Side-chain swaps in an antibody against a SAV_915 family protein

The starting design was an antibody Fv, a paired heavy-chain and light-chain variable domain, modelled against a SAV_915 family protein from Actinomycetes. All structures and binding outcomes here came from computation, and none was measured.

The target, possibly one domain of the full protein: MAVPAHFPPVIYVPCVQSAATPNDATVRLRTTRDGRSALLVLSALDRLHTCVGPDEPWLVMPTERLMTVRESVSIDLVLLDVVVPQNEWAAPS

The starting design: VH: QVQLQQSGPRLVRPSQTLSLTCAISGDSISKGNIAWSWIRQSPSRGLEWLGRTAVFALFANDYAVSVKSRITVNPDTSRNQFTLQLNSVTPEDTALYYCAREPVYDDGTPIAFDYWGQGTLVTVSS VL: QSALTQPASVSGSPGQSITISCTGTSSNNIEGYDVSWYQQHPDKAPKVLLYENSKRASGVSSRFSGSKSGNTASLTISGLQAEDQADYHCSSLLPKGLIVFGGGTKLTVL

In silico complex, binder last:
């Protein structure tokens, strides 16, 4: 379960709502067309804004922490730097 | 102008590992909307999707159930290529092996195989 | 035993239309999943004809069309020509990113 060498060691992770710490946040999951639970992660903050919009709540974590997150959250697929259509972006709050 | 060029041995002994390489030109293995797959064909089984790799993703059911205990598909980003390793082969693994480009939707869901390699006939026998 | 059922062979005369079916099994229901179609001439790699059930790949003649109803997808070739003589394969997505193929159909143009 090692992180591949080309994968960033630190990732930006979309959340359902803003939180002060990673322990207080719920990661935002998306359901794929083929029924997988996907976590979309971003390599940088400017990439996050380009991919999931400027209003998406987020946190930053070491990529290795995904192994711990997977113990409590069902994640079938992690996708890096994937652009989400604007009609699916979080609304301003 | 995308081209997939296959290489690897054509004769493999039972119990050994079948290894094939697919070199990509006219495209990049690192693209975020493209996965890369291996498919084989035999007279008795027809076409069988075996598995895929994608550098933009972690964890998925990236291997067919029938081979998932024996298969690995790995990217080599520095050489713009990807490999198939199929362990513990038997004569039932004798087939024509293809690599293929597999575009995906923005959620990682596969679309189709739009470019194929030339095929490598691999025989497994003693 | 193929994951999707296709007729083993079909035949037609030049100028006619033919239809090749692709049906899911009880363990591989394709309703709600996208089907693709591939043409394969002897000694050549498959070539994608259709994806998303009915969309033609770049450079594919409008004589090739596709549809899907329930658990059955169909490829129709109109205005049959001698060069259409080939094997035809369907494929479908399954849940969780898996992909399966039909057993293939040999089309003979008489």
């Amino acid at each position: 379960m090692a992180v591949p060498a080309h994968f960033p060691p630190v990732i930006y992770v979309p959340c359902v709502q803003s939180a002060a710490t990673p322990n207080d946040a719920t990661v935002r999951l998306r359901t794929t067309r083929d029924g997988r639970s996907a976590l979309l992660v971003l390599s940088a903050l400017d990439r996050l804004h380009t991919c999931v919009g400027p209003d998406e709540p987020w946190l930053v974590m070491p990529t290795e922490r995904l192994m711990t997150v997977r113990e409590s959250v069902s994640i079938d697929l992690v996708l890096l730097d994937v652009v989400v259509p604007q009609n699916e972006w979080a609304a301003p709050s | 102008q995308v081209q997939l060029q296959q290489s690897g041995p054509r004769l493999v002994r039972p119990s050994q590992t079948l290894s094939l390489t697919c070199a990509i030109s006219g495209d990049s293995i690192s693209k975020g909307n493209i996965a890369w797959s291996w498919i084989r064909q035999s007279p008795s089984r027809g076409l069988e999707w075996l598995g895929r790799t994608a550098v933009f993703a972690l964890f998925a059911n990236d291997y067919a159930v029938s081979v998932k205990s024996r298969i690995t598909v790995n990217p080599d980003t520095s050489r713009n290529q990807f490999t198939l390793q199929l362990n513990s082969v038997t004569p039932e693994d004798t087939a024509l092996y293809y690599c293929a480009r597999e575009p995906v939707y923005d959620d990682g869901t596969p679309i189709a195989f739009d470019y194929w390699g030339q095929g490598t006939l691999v025989t497994v026998s003693s | 035993q193929s994951a999707l059922t296709q007729p083993a062979s079909v035949s037609g005369s030049p100028g006619q239309s033919i239809t090749i079916s692709c049906t899911g099994t009880s363990s591989n229901n394709i309703e709600g999943y996208d089907v693709s179609w591939y043409q394969q001439h002897p000694d050549k790699a498959p070539k994608v004809l259709l994806y998303e059930n009915s969309k033609r790949a770049s450079g594919v003649s409008s004589r090739f069309s596709g549809s899907k109803s329930g658990n059955t997808a169909s490829l129709t070739i109109s205005g049959l020509q001698a060069e259409d003589q080939a094997d035809y394969h369907c494929s479908s997505l399954l849940p969780k990113g898996l992909i399966v193929f039909g057993g293939g159909t040999k089309l003979t143009v008489l």

With residues numbered sequentially along each chain, the design sat across two patches. Heavy-chain CDR-H2 lay along the greasy target strand containing Val78, Leu79 and Leu80, held by backbone hydrogen bonds, and reached target Pro4, His6 and Phe7. Heavy-chain CDR-H3 and light-chain CDR-L3 met a charged stretch around target Arg33, Asp34 and Arg36. Each candidate was made from the working design, meaning the best so far, and compared with it.

The first candidate was heavy-chain Y105F, which removed the hydroxyl from a tyrosine resting on target Arg33. It scored level with the working design and was not kept. Phenylalanine rested on the same arginine, suggesting that the hydroxyl added little in this pose.

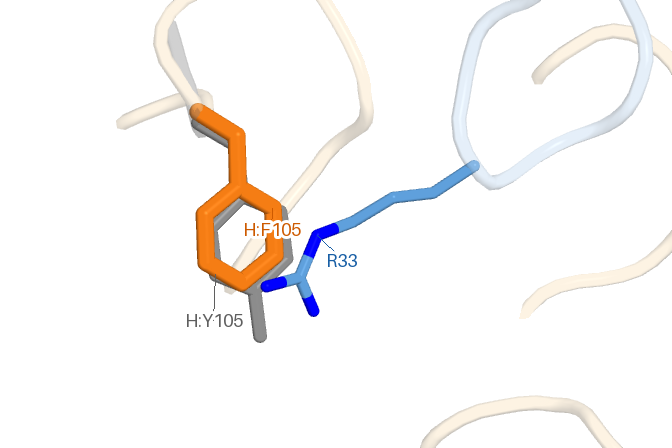
Heavy-chain Y105F is shown beside target Arg33, with the old side chain gray, the new one orange and the target blue. These views use one predicted model apiece and draw its polar contacts as dashes; some don't hold up in repeat predictions, and the text doesn't count them.

Heavy-chain V55L and L58P came together. Val55 lay against target His6 and hydrogen-bonded to it through its backbone, while Leu58 nestled among target Pro4, Phe7 and Val78 and paired backbones with Val78. The result was a large predicted loss, and the antibody could no longer be placed reliably. Proline lacks a backbone NH and restricts the chain's shape, so it may have disrupted the strand pairing, though this candidate could not separate the two swaps.

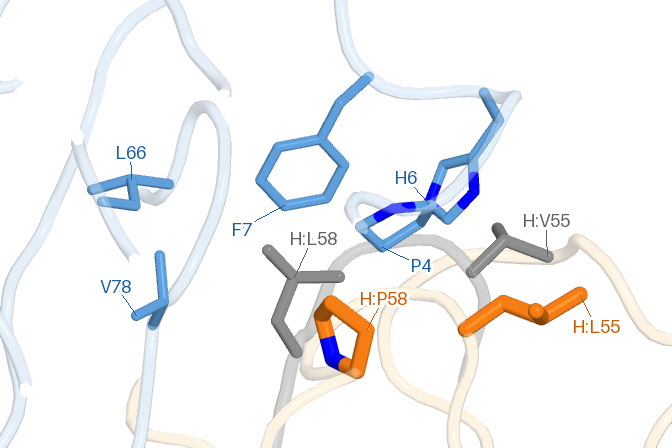
Heavy-chain V55L and L58P appear with target Pro4, His6, Phe7, Leu66 and Val78.

The next candidate combined heavy-chain F56V and D107R. Phe56 covered target Leu79 and shared a backbone hydrogen bond with Leu80; Asp107 touched target Thr32 and bonded to the backbone of Arg33. The pair scored below the working design. Val56 kept the backbone bond but leaned on Leu80 instead of Leu79. Arg107 lost the Arg33 bond and formed a salt bridge with target Glu88, close to the positive target Arg30. Either the missing ring or charge repulsion could have been responsible.

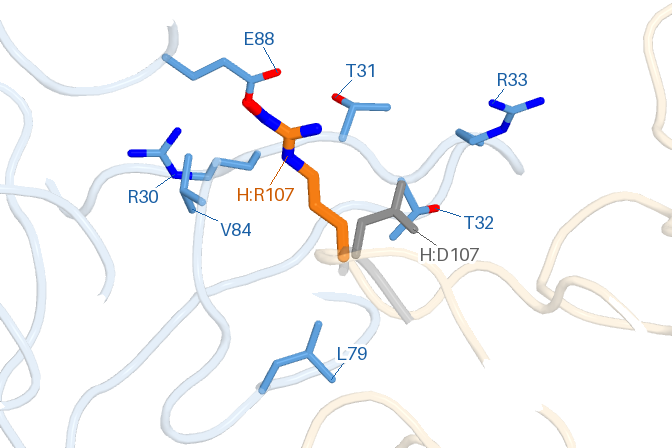
Heavy-chain D107R is drawn among target residues including Arg30, Thr32, Arg33 and Glu88.

Light-chain P95K replaced a CDR-L3 proline that only grazed target Asp34. The swap was predicted to be harmless but offered no advantage, so proline stayed. The lysine found no lasting partner on the target, which probably explains why its charge made no difference.

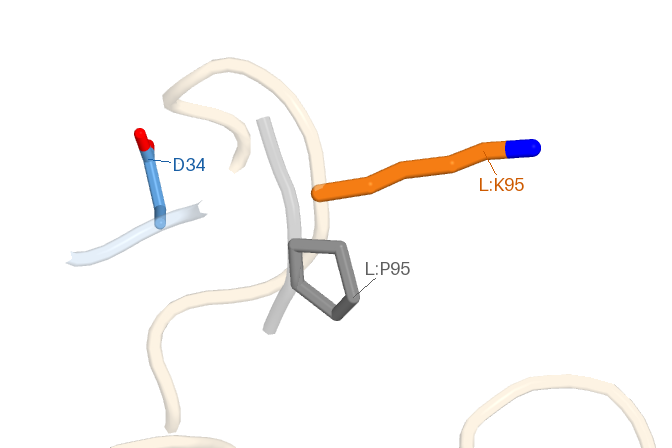
Light-chain P95K is shown with target Asp34.

Heavy-chain F56I was then paired with light-chain G97Q. The first replaced the ring over target Leu79, and the second added a side chain to a glycine whose backbone hydrogen-bonded to target Asp34. This candidate scored far below the working design and gave no trustworthy pose. A branched isoleucine might fit poorly along the strand, or glutamine might crowd the light-chain loop, but there were no contacts to settle the matter.

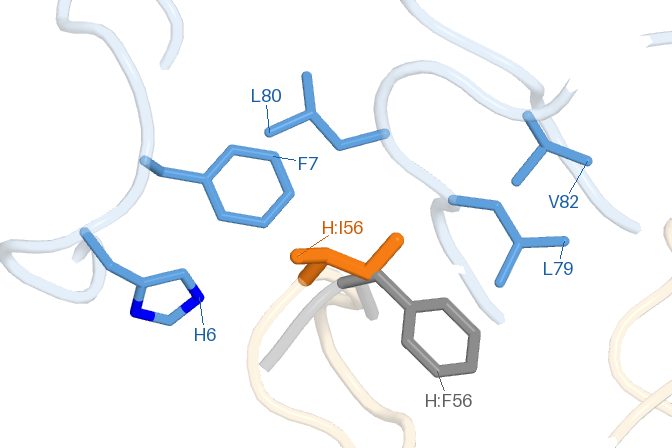
Heavy-chain F56I appears with target His6, Phe7, Leu79, Leu80 and Val82.

Heavy-chain V55L returned alone, lengthening the side chain beside target His6. It was predicted to be harmful. Leucine kept both the packing and the backbone hydrogen bond, so the contacts did not explain the drop. The loss was smaller than when L58P accompanied it, suggesting that the proline had done additional damage.

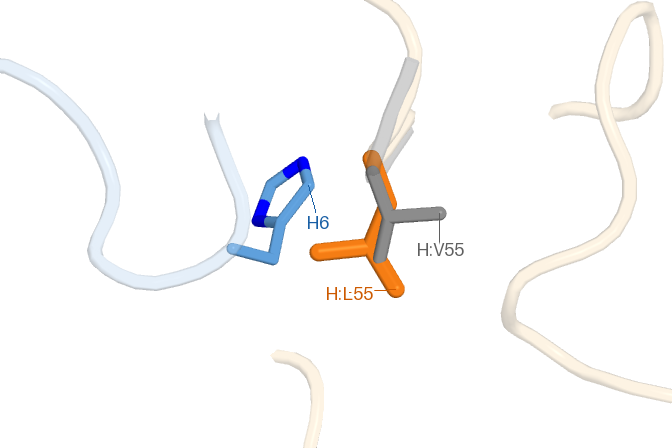
Heavy-chain V55L is drawn next to target His6.

Heavy-chain P110Y put an aromatic ring in place of a CDR-H3 proline that brushed target Asp34 and Arg36. The prediction hardly moved, and the swap was set aside. Tyrosine only skimmed Arg36, which gained a salt bridge to heavy-chain Asp62 and lost a hydrogen bond to the backbone of heavy-chain Gly108. Those changes may have offset each other.

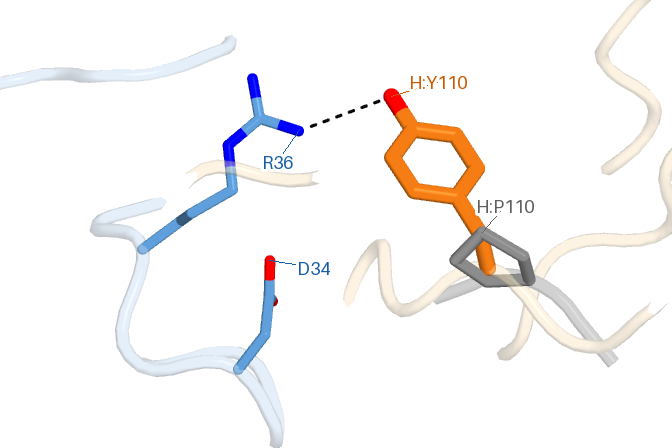
Heavy-chain P110Y is shown with target Asp34 and Arg36.

In CDR-H2, heavy-chain F59Q exchanged a ring lying against target Met1 and Arg70 for a polar amide. A predicted loss followed. Glutamine hydrogen-bonded to target Arg36 and touched Leu77, while the neighboring heavy-chain Leu58 lost target Phe7 and picked up Arg70. The new bond apparently could not replace the broad surface of the ring.

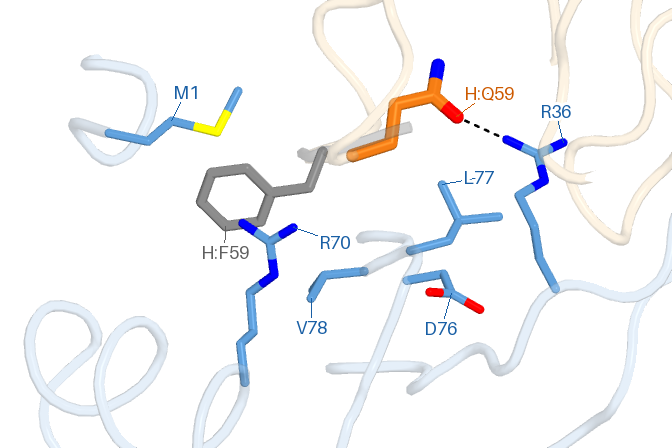
Heavy-chain F59Q appears among target residues including Met1, Arg36, Arg70 and Leu77.

Heavy-chain F59D replaced the same ring with a negative charge near target Arg70. This scored below the working design too. Aspartate did form a salt bridge with Arg70, but the packing was gone. An arginine offers a flat face and a hydrocarbon stem as well as a charge, and a ring may use those more profitably than an acid that must shed water to pair up.

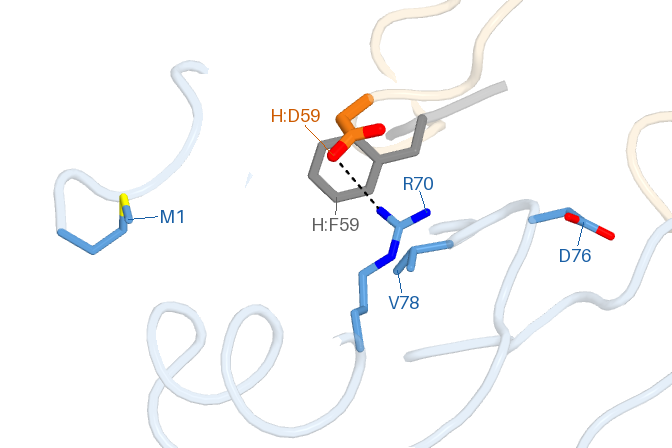
Heavy-chain F59D is drawn with target Met1, Arg70, Asp76 and Val78.

Light-chain G97E placed an acid at the glycine whose backbone bonded to target Asp34. The predicted loss was large, with no dependable placement of the antibody. Repulsion from Asp34 was possible, but the earlier candidate containing neutral glutamine here had fared similarly. Lack of room, or a backbone shape that favors glycine, would fit both.

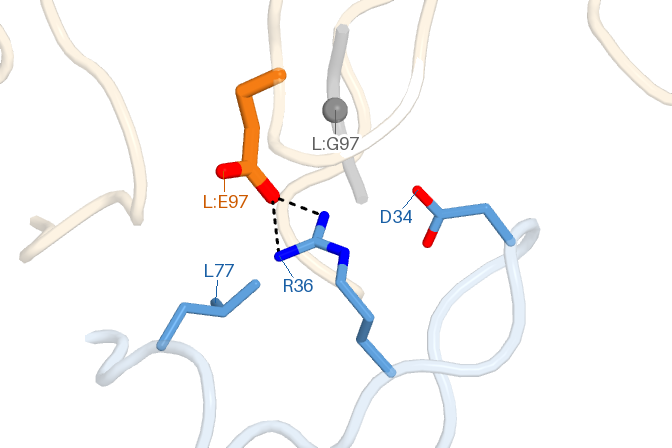
Light-chain G97E is shown with target Asp34, Arg36 and Leu77.

Heavy-chain D106I made a hydrophobic residue of an aspartate at the fringe of target Leu79, Val82, Val83 and Pro85. It was predicted to be harmful. Isoleucine settled against Pro85, so the contacts gave no clear cause. Perhaps the aspartate helped shape CDR-H3 or suited a partly exposed position.

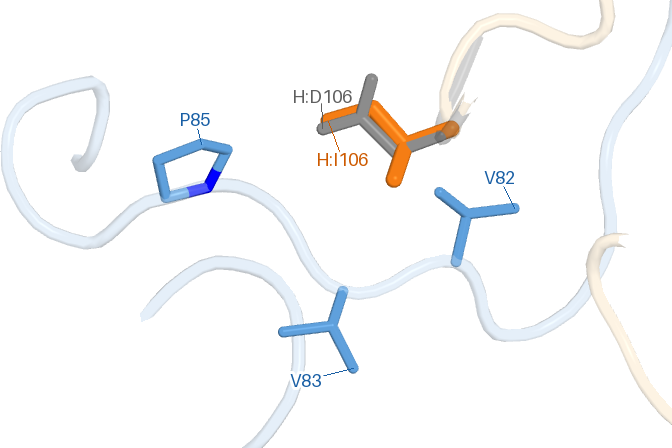
Heavy-chain D106I appears beside target Val82, Val83 and Pro85.

Heavy-chain T109Q lengthened a polar residue that touched target Arg33 and Asp34 and hydrogen-bonded to the Arg33 backbone. The candidate scored above the working design and took its place. Glutamine kept touching both residues but moved its hydrogen bond to Asp34. Its longer reach may have suited this loop, even though light-chain Lys96 lost a salt bridge to target Asp76 and heavy-chain Gly108 lost its bond to target Arg36.

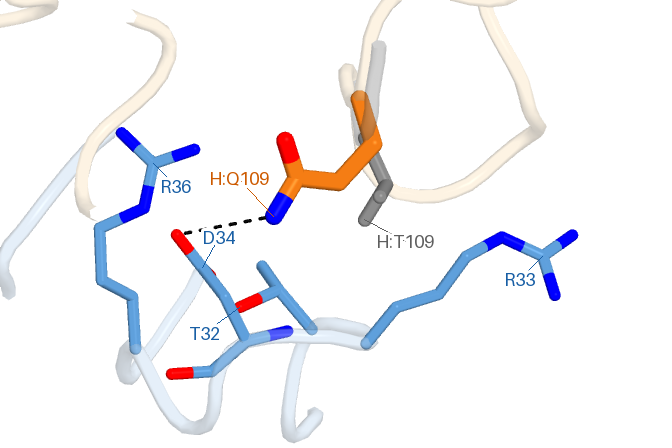
Heavy-chain T109Q is drawn with target Thr32, Arg33, Asp34 and Arg36.

On that background, heavy-chain A57T and A60L enlarged two CDR-H2 alanines. Ala57 had only faint contact with target Phe7, Val78 and Leu79, and Ala60 had no consistent contact. The pair brought a predicted gain, and both were carried forward. Thr57 pressed against target Leu79 and Leu60 just reached Leu77, so fuller coverage of the hydrophobic strand was a plausible reason, though neither swap could be credited alone. Heavy-chain Asp62 also gained a salt bridge to target Arg36, while heavy-chain Gln109 picked up target Thr32 and lost its bond to Asp34.

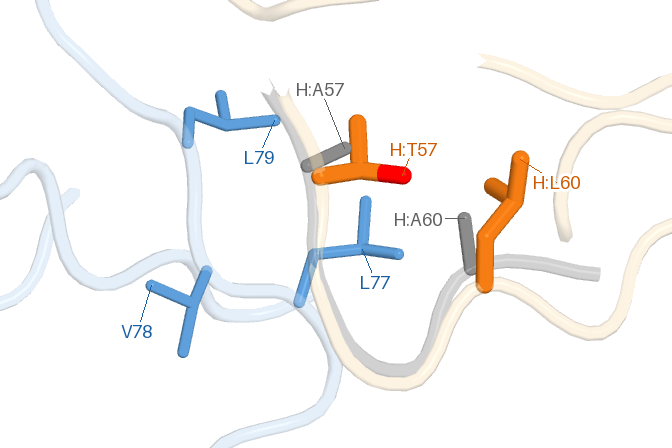
Heavy-chain A57T and A60L are shown with target Leu77, Val78 and Leu79.

Heavy-chain Y105Q removed the whole ring that rested on target Arg33. It was neither a predicted gain nor a loss, and tyrosine remained. Glutamine made only glancing contact with Arg33, and heavy-chain Gln109 lost contacts, but the antibody's own light-chain Asp34 formed a salt bridge with that arginine, possibly making up the difference.

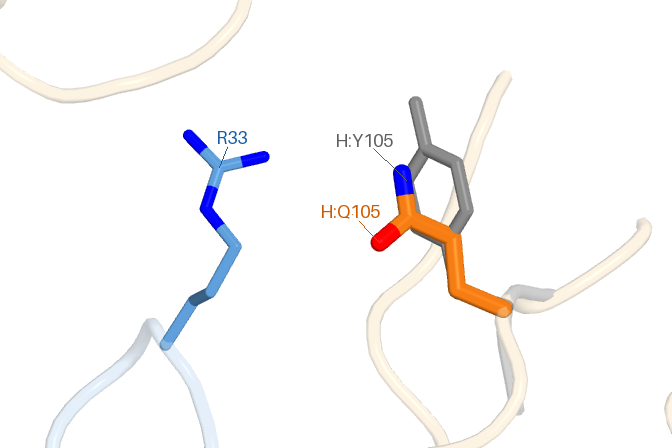
Heavy-chain Y105Q appears next to target Arg33.

Light-chain Y33N and K96Y were tried together. Tyr33 lightly touched target Arg33 and Asp34, and Lys96 paired backbones with target Asp34. The candidate scored about even with the working design, and neither swap was adopted. Asn33 fell out of contact, while Tyr96 preserved the backbone bond and lay against target Arg36. A bond made through the backbone can survive a change of side chain, which may explain the tolerance.

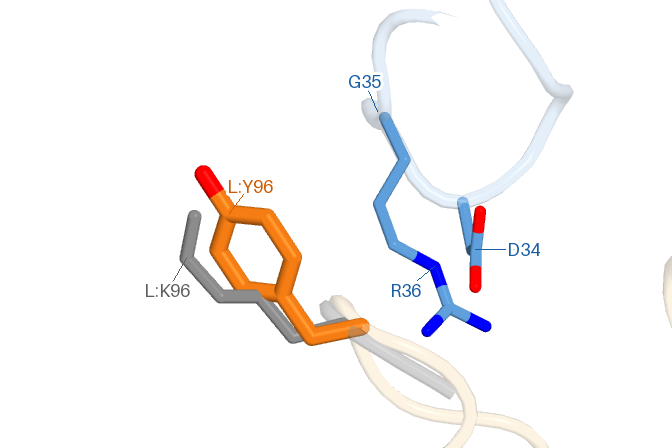
Light-chain K96Y is drawn with target Asp34, Gly35 and Arg36.

Heavy-chain F59E brought a longer acid to the ring position, which by now touched target Met1, Met67, Arg70 and Val78. The outcome was a predicted loss. Glutamate formed a salt bridge with Arg70 and touched target Leu77, while heavy-chain Asp62 and Asp107 lost their bridges to target Arg36 and Arg33. Together with the glutamine and aspartate results, this suggested that hydrophobic packing mattered more here than polar pairing.

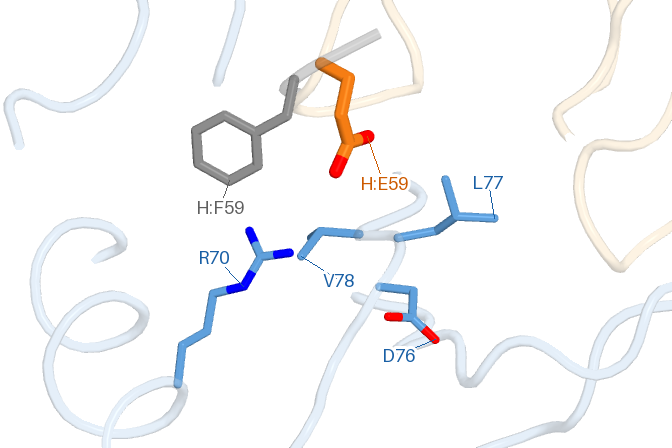
Heavy-chain F59E is shown with target Arg70, Asp76, Leu77 and Val78, the old binder overlaid on the new pose.

Light-chain G97S added just a small side chain to the glycine bonded to target Asp34. It scored far below the working design. Serine kept that backbone bond and added a hydrogen bond to target Arg36, while heavy-chain Gln109 lost its own bond to Arg36 and heavy-chain Thr57 slipped off target Leu79. These changes seemed modest for so large a drop. Every candidate that replaced this glycine had fared very poorly, so the loop probably needed its tiny size or backbone freedom.

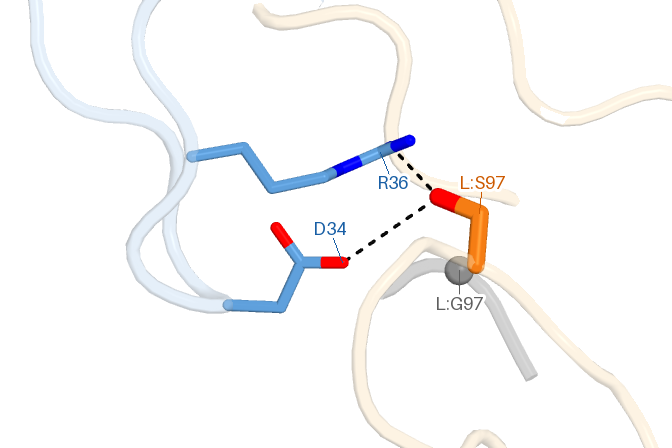
Light-chain G97S appears with target Asp34 and Arg36.

Heavy-chain A112P introduced proline at a CDR-H3 alanine with no regular target contact. It was predicted to be helpful and joined the working design. Proline itself only brushed target Arg33, but the pose shifted. Heavy-chain Asn33 reached target Val82, and heavy-chain Phe56 gained target His6 and Phe7. Heavy-chain Asp107 let go of target Thr32 and the Arg33 backbone, and heavy-chain Tyr105 left Arg33 for a site among target Arg30, Thr31, Thr32, Leu40 and Val82. The proline likely acted indirectly, by reshaping or stiffening the loop.

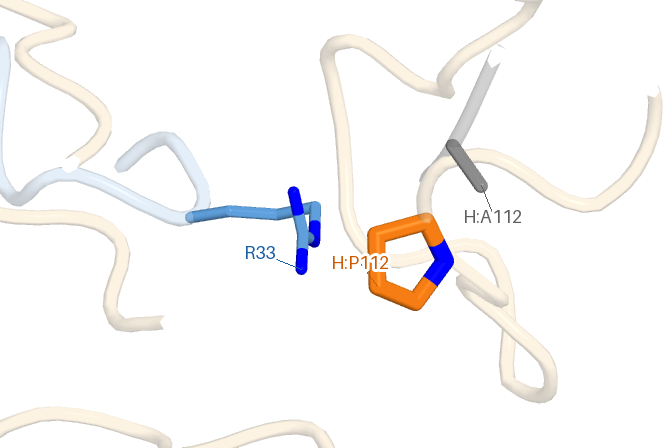
Heavy-chain A112P is drawn beside target Arg33.

That candidate was the best overall. It carried heavy-chain A57T, A60L, T109Q and A112P with an unchanged light chain, scored far above the starting design, and had a confidently predicted interface.

The final design: VH: QVQLQQSGPRLVRPSQTLSLTCAISGDSISKGNIAWSWIRQSPSRGLEWLGRTAVFTLFLNDYAVSVKSRITVNPDTSRNQFTLQLNSVTPEDTALYYCAREPVYDDGQPIPFDYWGQGTLVTVSS VL: QSALTQPASVSGSPGQSITISCTGTSSNNIEGYDVSWYQQHPDKAPKVLLYENSKRASGVSSRFSGSKSGNTASLTISGLQAEDQADYHCSSLLPKGLIVFGGGTKLTVL

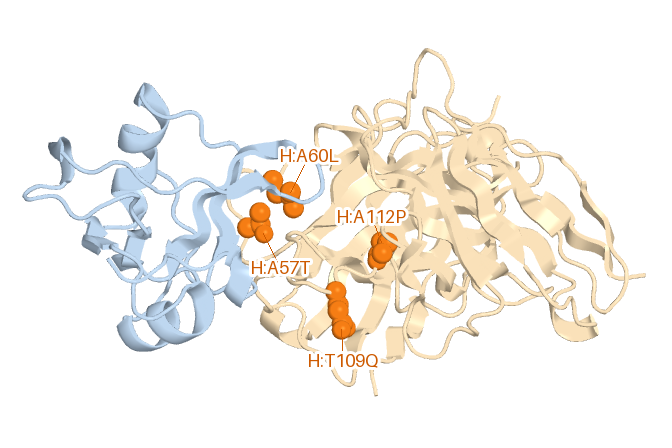
The whole final complex is shown with the target pale blue, the binder pale orange and the side chains that differ from the start as orange spheres.

Against this target, the predictions favored a largely hydrophobic CDR-H2 laid along the strand from target Leu77 to Leu80. Heavy-chain Phe56 and Leu58 supplied the backbone pairing and covered target Pro4, His6 and Phe7, although both were only ever swapped alongside another residue. Valine was preferred to leucine at heavy-chain position 55, and Thr57 with Leu60 did better than two alanines over target Leu77 and Leu79. Heavy-chain position 59 favored its aromatic ring, against target Met67, Arg70 and Val78, over every polar replacement tried.

At the charged patch, the predictions favored glycine at light-chain position 97, its backbone bonded to target Asp34, and a CDR-H3 containing heavy-chain Gln109 and Pro112, though neither of those two was a main contact in the final pose. There, heavy-chain Pro103 and Pro110 and light-chain Leu93 lay against target Arg33, and heavy-chain Asp62 paired with target Arg36. Heavy-chain Tyr105 ended up extensively packed and hydrogen-bonded to target Glu88, so its earlier tolerance of swaps may no longer hold. The changes to avoid, by these predictions, were adding a side chain at light-chain Gly97, putting isoleucine at heavy-chain Asp106, probably putting proline at heavy-chain Leu58, and giving up the heavy-chain Phe59 ring for a hydrogen bond or salt bridge.